# Fitting a minibinder to a rhodanese domain

The surface our binder covered was a mostly helical patch on a rhodanese domain-containing protein, with hydrophobic side chains in the middle and polar and charged ones around the rim. Every structure here was modelled, and every gain, loss or tie was calculated rather than measured.

The target: MDNYIRSLDMKAIVSAKVEADSFIEMYNKGEAILLDVRYGFEHKVWGLPFTCNIPLNELPDRLGELPNDKIIVCACPESCRSNIAKQYLSLKGFNAKILTCGMLTLMERLKGGKAKDLHLEA

The starting binder, 76 residues long: SSEEEREEVRSMFNDMGDLLQNAINKRDITLEEFEILASFMYEEADEYEKKPELREDVEKFRKRLEELKKQVEAQQ

A model of the two together, with the target as the first chain:
């Protein structure tokens, strides 16, 4: 399978949703980050310390903070903010995806001893 | 409560509108890009319009999207 066909497959994956297990695998390989698009105050109340928090409305001013060589997995607890973020970042040339079922499902997946499945950067 | 739900929707609409406004202010969005992104925002607005108690908030958001479009068109 040539590189062009592989490129199309990666774009289809980028436009698709990402499950918690897939995100963990990609994160552990250094291939993805999690972008939390909630307001800063929401992130201060609770959040995942390994995530990048940029509120949705601040994205146009803060694109330079995002890696160009990784998958940007967009997340919020619910719904449409992460979808809008994914669409905007894709228009700006980023490889963006949506975390299916949101951050709460990821937290449940990493509960207790399962937290060791995510390999934090050394 | 119903009022707390409406505040959450208003906050979400404001966040989406502010995204577009900030991109416009940076002159970092074309009319084509605006139309694509706004189409997803109109889809969200259409879903919320199904709840009669949110109709006014949805209409205000749609009006904001139209005003933002005029700003992008003026930058052409």
């Amino acid at each position: 399978m040539d590189n062009y066909i592989r490129s199309l497959d990666m774009k289809a994956i980028v436009s698709a949703k990402v499950e918690a297990d897939s995100f963990i695998e990609m994160y552990n390989k250094g291939e993805a980050i999690l972008l939390d698009v909630r307001y800063g105050f929401e992130h201060k109340v609770w959040g995942l310390p390994f995530t990048c928090n940029i509120p949705l409305n601040e994205l146009p001013d803060r694109l330079g903070e995002l890696p160009n060589d990784k998958i940007i997995v967009c997340a919020c607890p619910e719904s449409c903010r992460s979808n809008i973020a994914k669409q905007y970042l894709s228009l700006k040339g980023f490889n963006a995806k949506i975390l299916t079922c949101g951050m709460l499902t990821l937290m449940e997946r990493l509960k207790g001893g399962k937290a060791k499945d995510l390999h934090l950067e050394a | 409560s119903s009022e707390e739900e409406r505040e959450e929707v208003r906050s979400m609409f404001n966040d989406m509108g502010d995204l577009l406004q900030n991109a416009i202010n940076k002159r970092d969005i074309t009319l084509e890009e605006f139309e694509i992104l706004a189409s997803f925002m109109y889809e969200e607005a259409d879903e919320y319009e199904k709840k009669p108690e949110l109709r006014e908030d949805v209409e205000k958001f749609r009006k904001r999207l139209e005003e933002l479009k005029k700003q992008v068109e003026a930058q052409q």

The binder's first helix ran past the target's Y39, L56, N57 and P60, while its second lay along C80, I84, Q87, Y88 and L91. The binder's connecting loop met the target's K92. Each mutant was built on the best design so far, which we'll call the template.

## 1. I29R, L37A, E44D

We began with I29R, L37A and E44D. The binder's I29 had grazed target K92, L37 had rested on target Q87 and Y88, and E44 on target C80. After these edits, the binder showed a large predicted loss in affinity. No reliable pose emerged. Shrinking the leucine may have left a hydrophobic gap, but no edit was isolated.

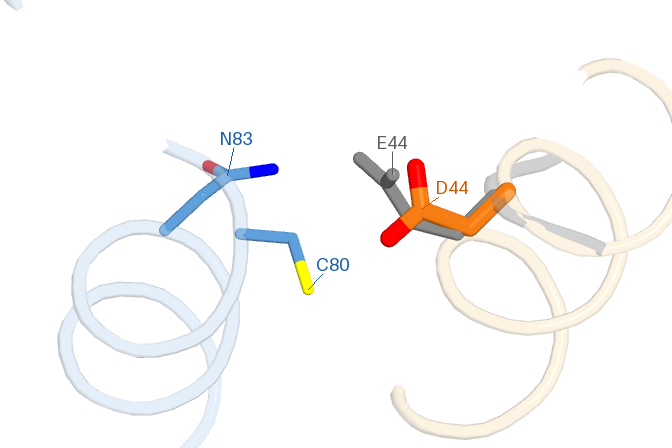
E44D near target C80 and N83, overlaid on the template's pose, with the old side chain gray, the new one orange and target residues blue. Throughout, dashed lines are the polar contacts of just the one model drawn; only those that persist from model to model count as bonds in the text.

## 2. M16E, E44D, E73K

Next came M16E, E44D and E73K, where the old residues touched target I84, target C80 and nothing consistently, respectively. Once these were in the sequence, predicted affinity was lower. E16 still met I84, D44 only brushed C80 and I84, and K73 stayed clear. The shorter aspartate or the new charge beside I84 could have been responsible.

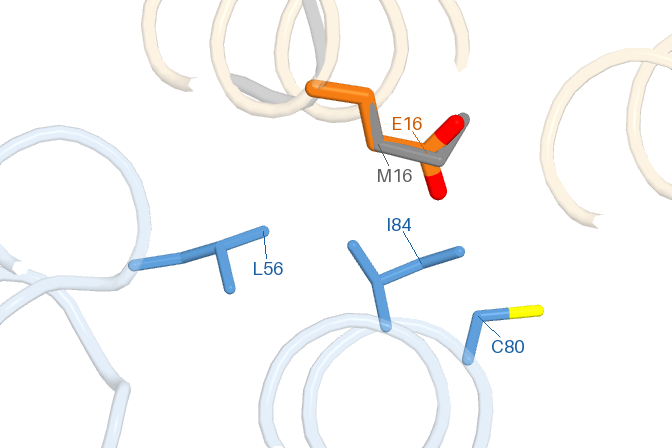
M16E with target L56, C80 and I84.

## 3. M12E, F40Y, M41V

M12E, F40Y and M41V replaced residues lying against target C80, Q87 and I84, respectively. This mutant's computed affinity decreased sharply. Y40 added a hydrogen bond to Q87, but E12 moved to target S79 and V41 scarcely reached I84. Losing the methionines' long, greasy side chains may have outweighed the new bond.

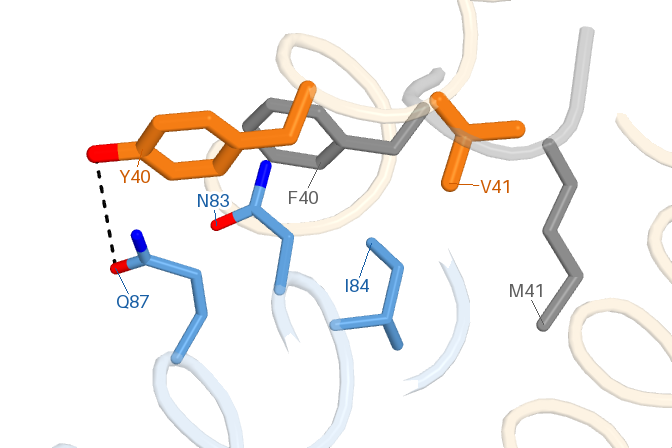
F40Y and M41V with target N83, I84 and Q87.

## 4. L19V, L37I, E44H

Here we had L19V, L37I and E44H. L19 had nestled among target L56, P60 and Y88, while L37 met target Q87 and Y88, and E44 target C80. The combination appeared very detrimental to predicted binding, and the binder could not be placed with confidence. Valine and isoleucine branch near the backbone, so they may have fitted these helical sites less well than leucine.

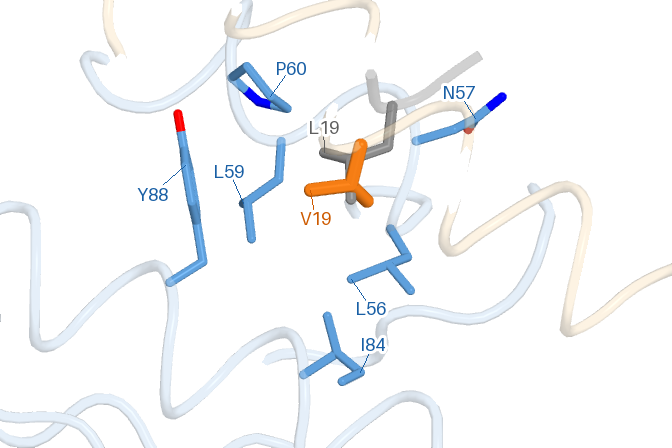
L19V with target L56, P60 and Y88.

## 5. A23L

A23L enlarged a first-helix residue that touched target P60. This mutant was predicted to bind about as strongly as the template, and was not kept. L23 reached target Y88 too, but binder L19 lost Y88, and binder D28 lost its backbone hydrogen bond to target K92. Gains and losses may have cancelled.

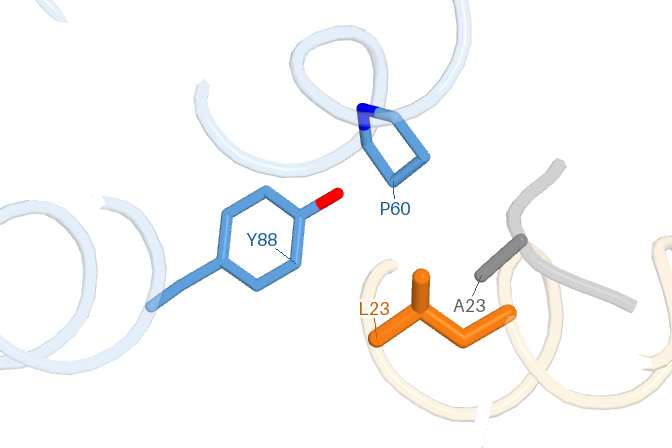
A23L with target P60 and Y88.

## 6. A23L, E44G, V72L

A23L returned, at the target P60 contact, with E44G, at the target C80 contact, and V72L, away from the interface. The prediction put this mutant roughly on par with the template, which stayed. L23 again spanned P60 and Y88, while G44 hardly touched C80. The glutamate's contact therefore seemed dispensable here.

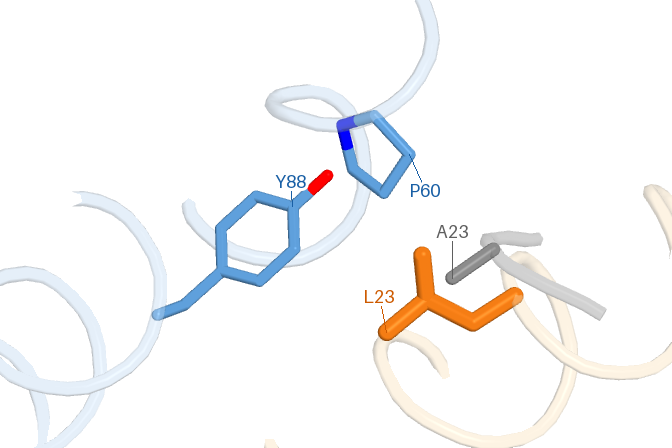
A23L with target P60 and Y88.

## 7. L19D, D28N, I29V

L19D altered the contact with target L56, P60 and Y88. With it came D28N and I29V, in the loop where D28 formed a salt bridge to target K92 and I29 grazed it. After these edits, modelled affinity fell steeply, with no trustworthy pose. Burying a charge and giving up a salt bridge were both plausible costs.

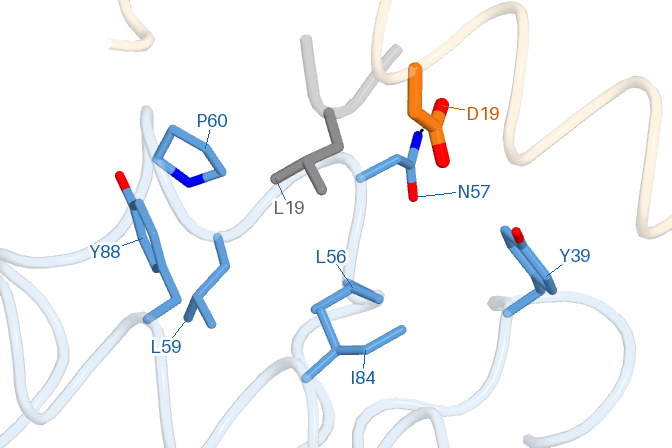
L19D with target L56, P60 and Y88.

## 8. D18K, M41K, E44M

D18K, M41K and E44M changed the partners of target N57, I84 and C80, respectively. With them in place, predicted affinity was much lower and the pose uncertain. A lysine beside hydrophobic I84 was one suspect, though the three edits could not be separated.

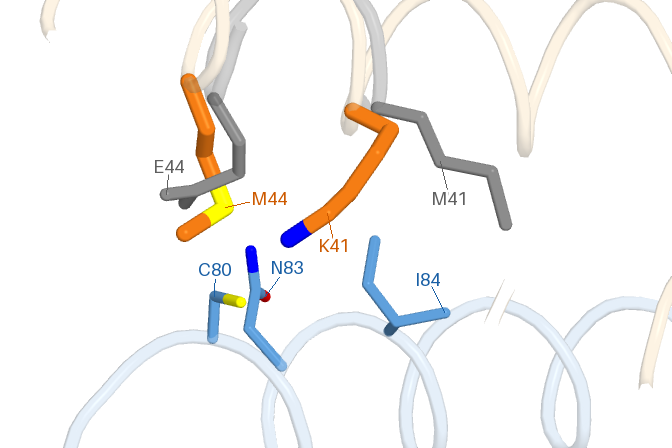
E44M and M41K near target C80, N83 and I84, overlaid on the template's pose.

## 9. F40G

F40G removed a second-helix ring that lay against target Q87. Computed affinity decreased relative to the template. G40 made no lasting contact, although binder L37 picked up target L91. The lost ring, or glycine's tendency to loosen a helix, could explain the drop.

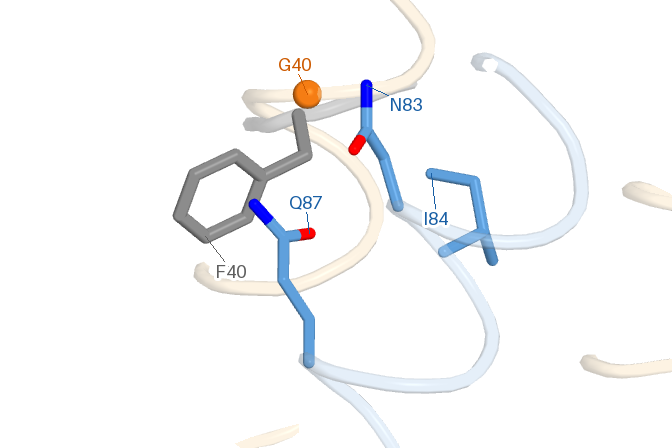
F40G with target N83, I84 and Q87.

## 10. D18Y

D18Y put an aromatic ring where the first helix met target N57. It appeared detrimental to predicted binding. Y18 still touched N57, and the contacts offered no explanation.

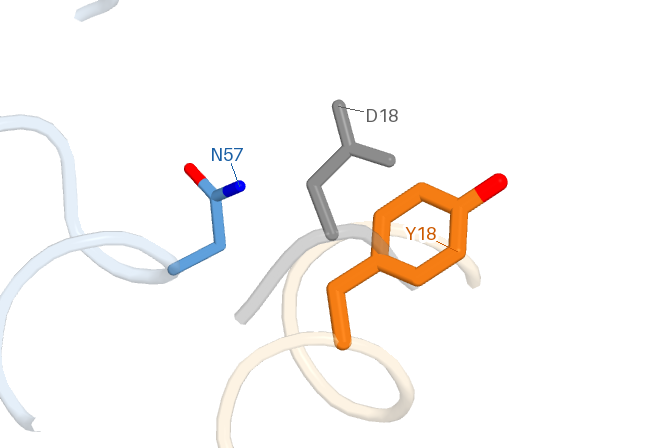
D18Y with target N57.

## 11. L37F

L37F, alone, enlarged the residue resting on target Q87 and Y88. This mutant was expected to bind far less strongly than the template, and had no dependable pose. A rigid ring was probably the wrong shape for the space leucine filled.

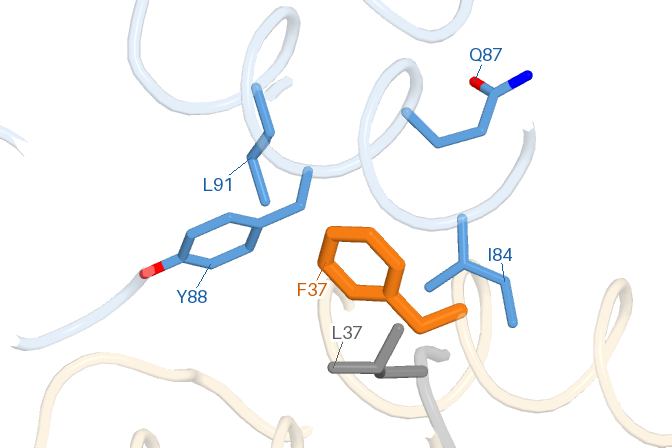
L37F with target I84, Q87, Y88 and L91.

## 12. M16R

M16R placed a positive charge at a contact with target I84. The model rated this binder as likely much looser than the template. R16 kept I84, but binder E44 lost target C80. Arginine's bulk, or its charge on a patch that included target R81, may have been unwelcome.

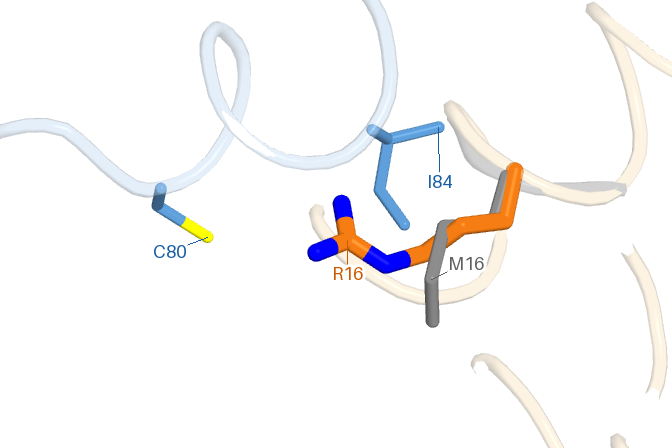
M16R with target C80 and I84, the old binder overlaid on the new pose.

## 13. D15Q, M16E, F40G

This mutant combined D15Q, M16E and F40G. D15 had touched target Y39 and L56 and hydrogen-bonded to the backbone of target N57. M16 had met target I84, and F40 target Q87. After these edits, the binder showed a predicted gain in affinity, and it became the template.

Q15 retained Y39 and L56 and hydrogen-bonded to target N57, R81 and the backbone of V37. E16 stayed on I84, which G40 only skimmed. Glutamine is longer than aspartate and can donate hydrogen bonds as well as accept them. Since the other two edits had appeared in weaker mutants, D15Q was the likeliest source of the gain, though it was never tested alone.

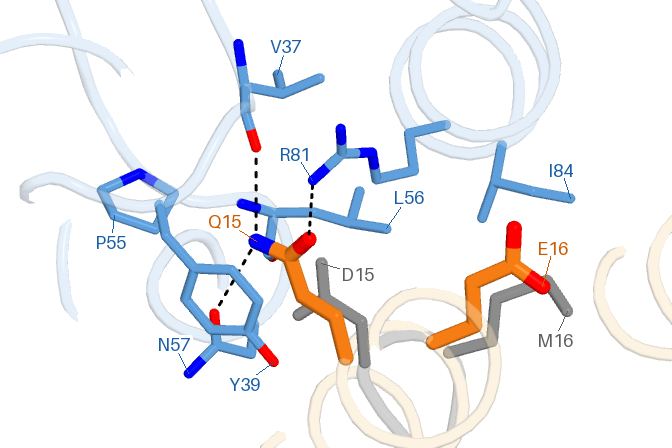
D15Q and M16E with target V37, Y39, N57, R81 and I84.

## 14. N14R, E16Q, M41R

N14R changed a residue that grazed target Y39, while E16Q and M41R changed two that lay on target I84. Once they were in, predicted affinity was far lower. The pose shifted: R14 still grazed Y39 and Q16 kept I84, but R41 left it and just brushed target N83. As with lysine earlier, a charge at binder position 41 may have suited I84 poorly.

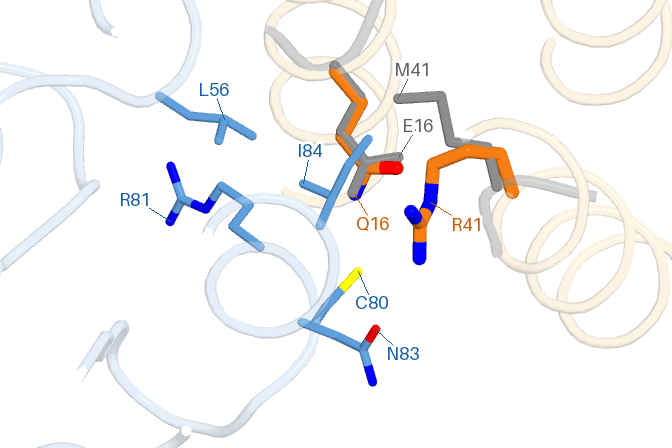
E16Q and M41R with target R81, N83 and I84.

## 15. K26S, I29H, E33Q

K26S, I29H and E33Q lay in and around the binder's loop. K26 had touched target P60 and formed a salt bridge with target D61. I29 had skimmed target K92, and E33 had paired with that lysine while touching target L91. Computed affinity decreased greatly. Only glancing contacts remained at all three positions, and the lost salt bridges were a likely cause.

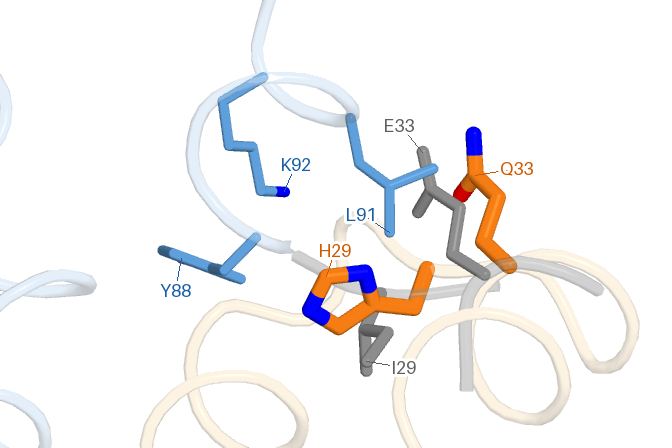
E33Q and I29H with target Y88, L91 and K92.

## 16. E16T, D28P, L37F

E16T, D28P and L37F replaced the partners of target I84, of K92, and of Q87, Y88 and L91, respectively. Together they appeared severely detrimental to predicted binding, leaving no credible pose. L37F had done that alone in the earlier template, so we learned little about the other two.

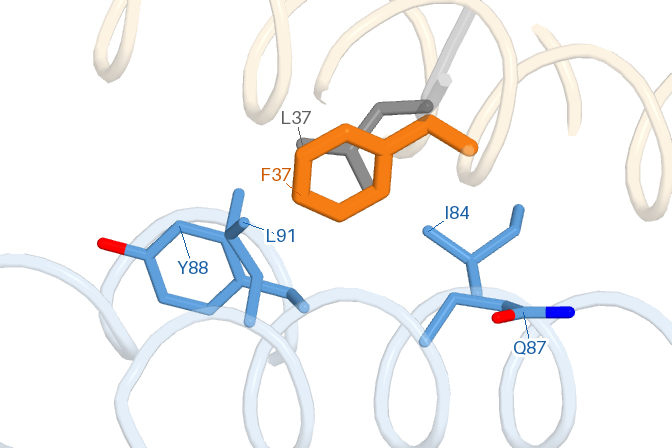
L37F with target I84, Q87, Y88 and L91.

## 17. Q15W, L19M, E44L

Q15W replaced the glutamine bonded to target V37, N57 and R81. L19M changed the contact with target L56, P60 and Y88, and E44L the one with target C80. This mutant was predicted to bind much less strongly, and its placement was unresolved. Tryptophan probably could not reproduce glutamine's hydrogen bonds, although the other edits may have contributed.

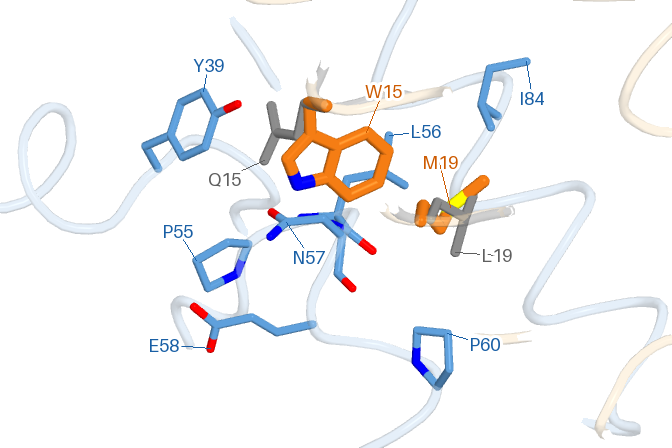
Q15W and L19M near target Y39, L56, N57 and P60, overlaid on the template's pose.

## 18. A23L

A23L was now tried on the newer template, where the alanine still touched target P60. The model rated this binder as likely tighter, and it became the template. L23 bridged P60 and target Y88, binder N22 hydrogen-bonded to target D61, and binder Y48 reached target C80. The trade-offs resembled those in mutant 5, so the contacts only partly explained the gain. The edit's value apparently depended on the surrounding sequence.

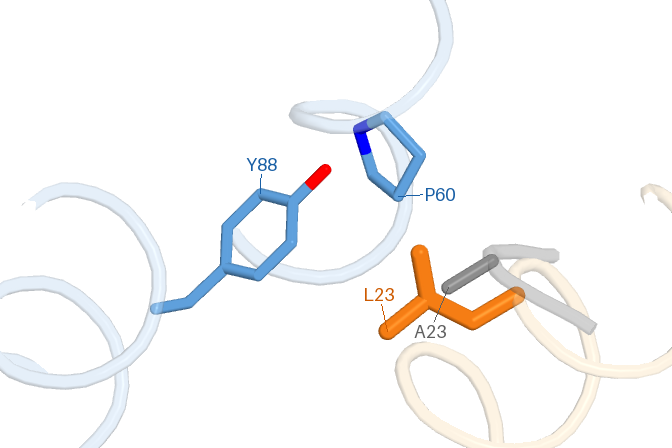
A23L with target P60 and Y88.

## 19. E16I, L23D, E33I

E16I, L23D and E33I changed the contacts with target L56 and I84, with P60 and Y88, and with L91, respectively. After these edits, the binder showed a large predicted loss in affinity. D23 gained a hydrogen bond to Y88 and a salt bridge to target K92, while I16 lost L56 and I33 kept L91. The new bonds may not have repaid the cost of stripping water from an aspartate, but no edit was isolated.

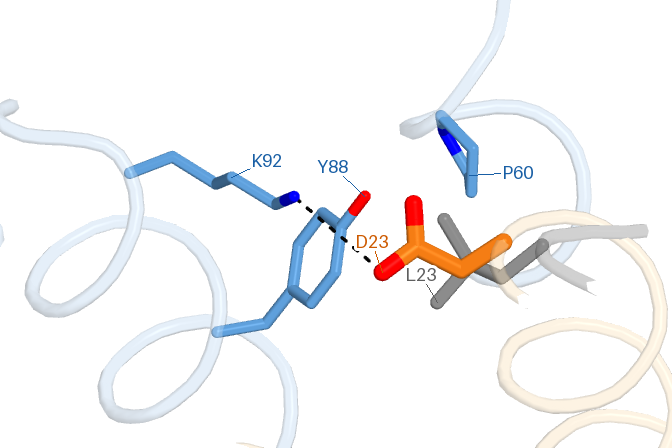
L23D with target P60, Y88 and K92.

## What this target wants

The best design was mutant 18, carrying D15Q, M16E, A23L and F40G. It was predicted to bind far better than the starting binder, with a confidently modelled interface.

Its sequence: SSEEEREEVRSMFNQEGDLLQNLINKRDITLEEFEILASGMYEEADEYEKKPELREDVEKFRKRLEELKKQVEAQQ

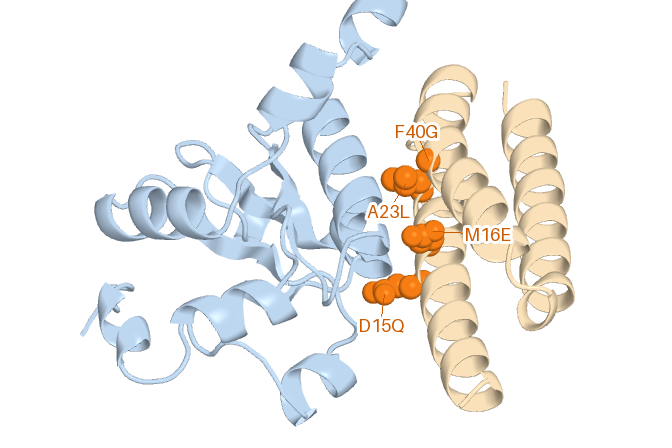
The final complex, with the target pale blue, the binder pale orange and side chains that differ from the start as orange spheres.

The predictions favored a hydrophobic centre of well-fitting side chains: binder L19 against target L56 and P60, L23 against P60 and Y88, L37 against Q87, Y88 and L91, and M41 against I84. Every mutant that changed binder position 19, 37 or 41 fared much worse, though only L37F was tested alone.

Around that centre, they favored glutamine at binder position 15, hydrogen-bonding to target V37, N57 and R81. They also favored keeping complementary charges at the rim, with binder K26 facing target D61 and binder D28 facing target K92. Binder position 44 tolerated glycine, while glycine at 40 was carried along without evidence that it helped.

The clearest things to avoid were phenylalanine at binder position 37, arginine at 16 and tyrosine at 18. Combined edits also argued against charges at 19, 23 and 41, and an added hydrogen bond or salt bridge was not enough to ensure better predicted binding.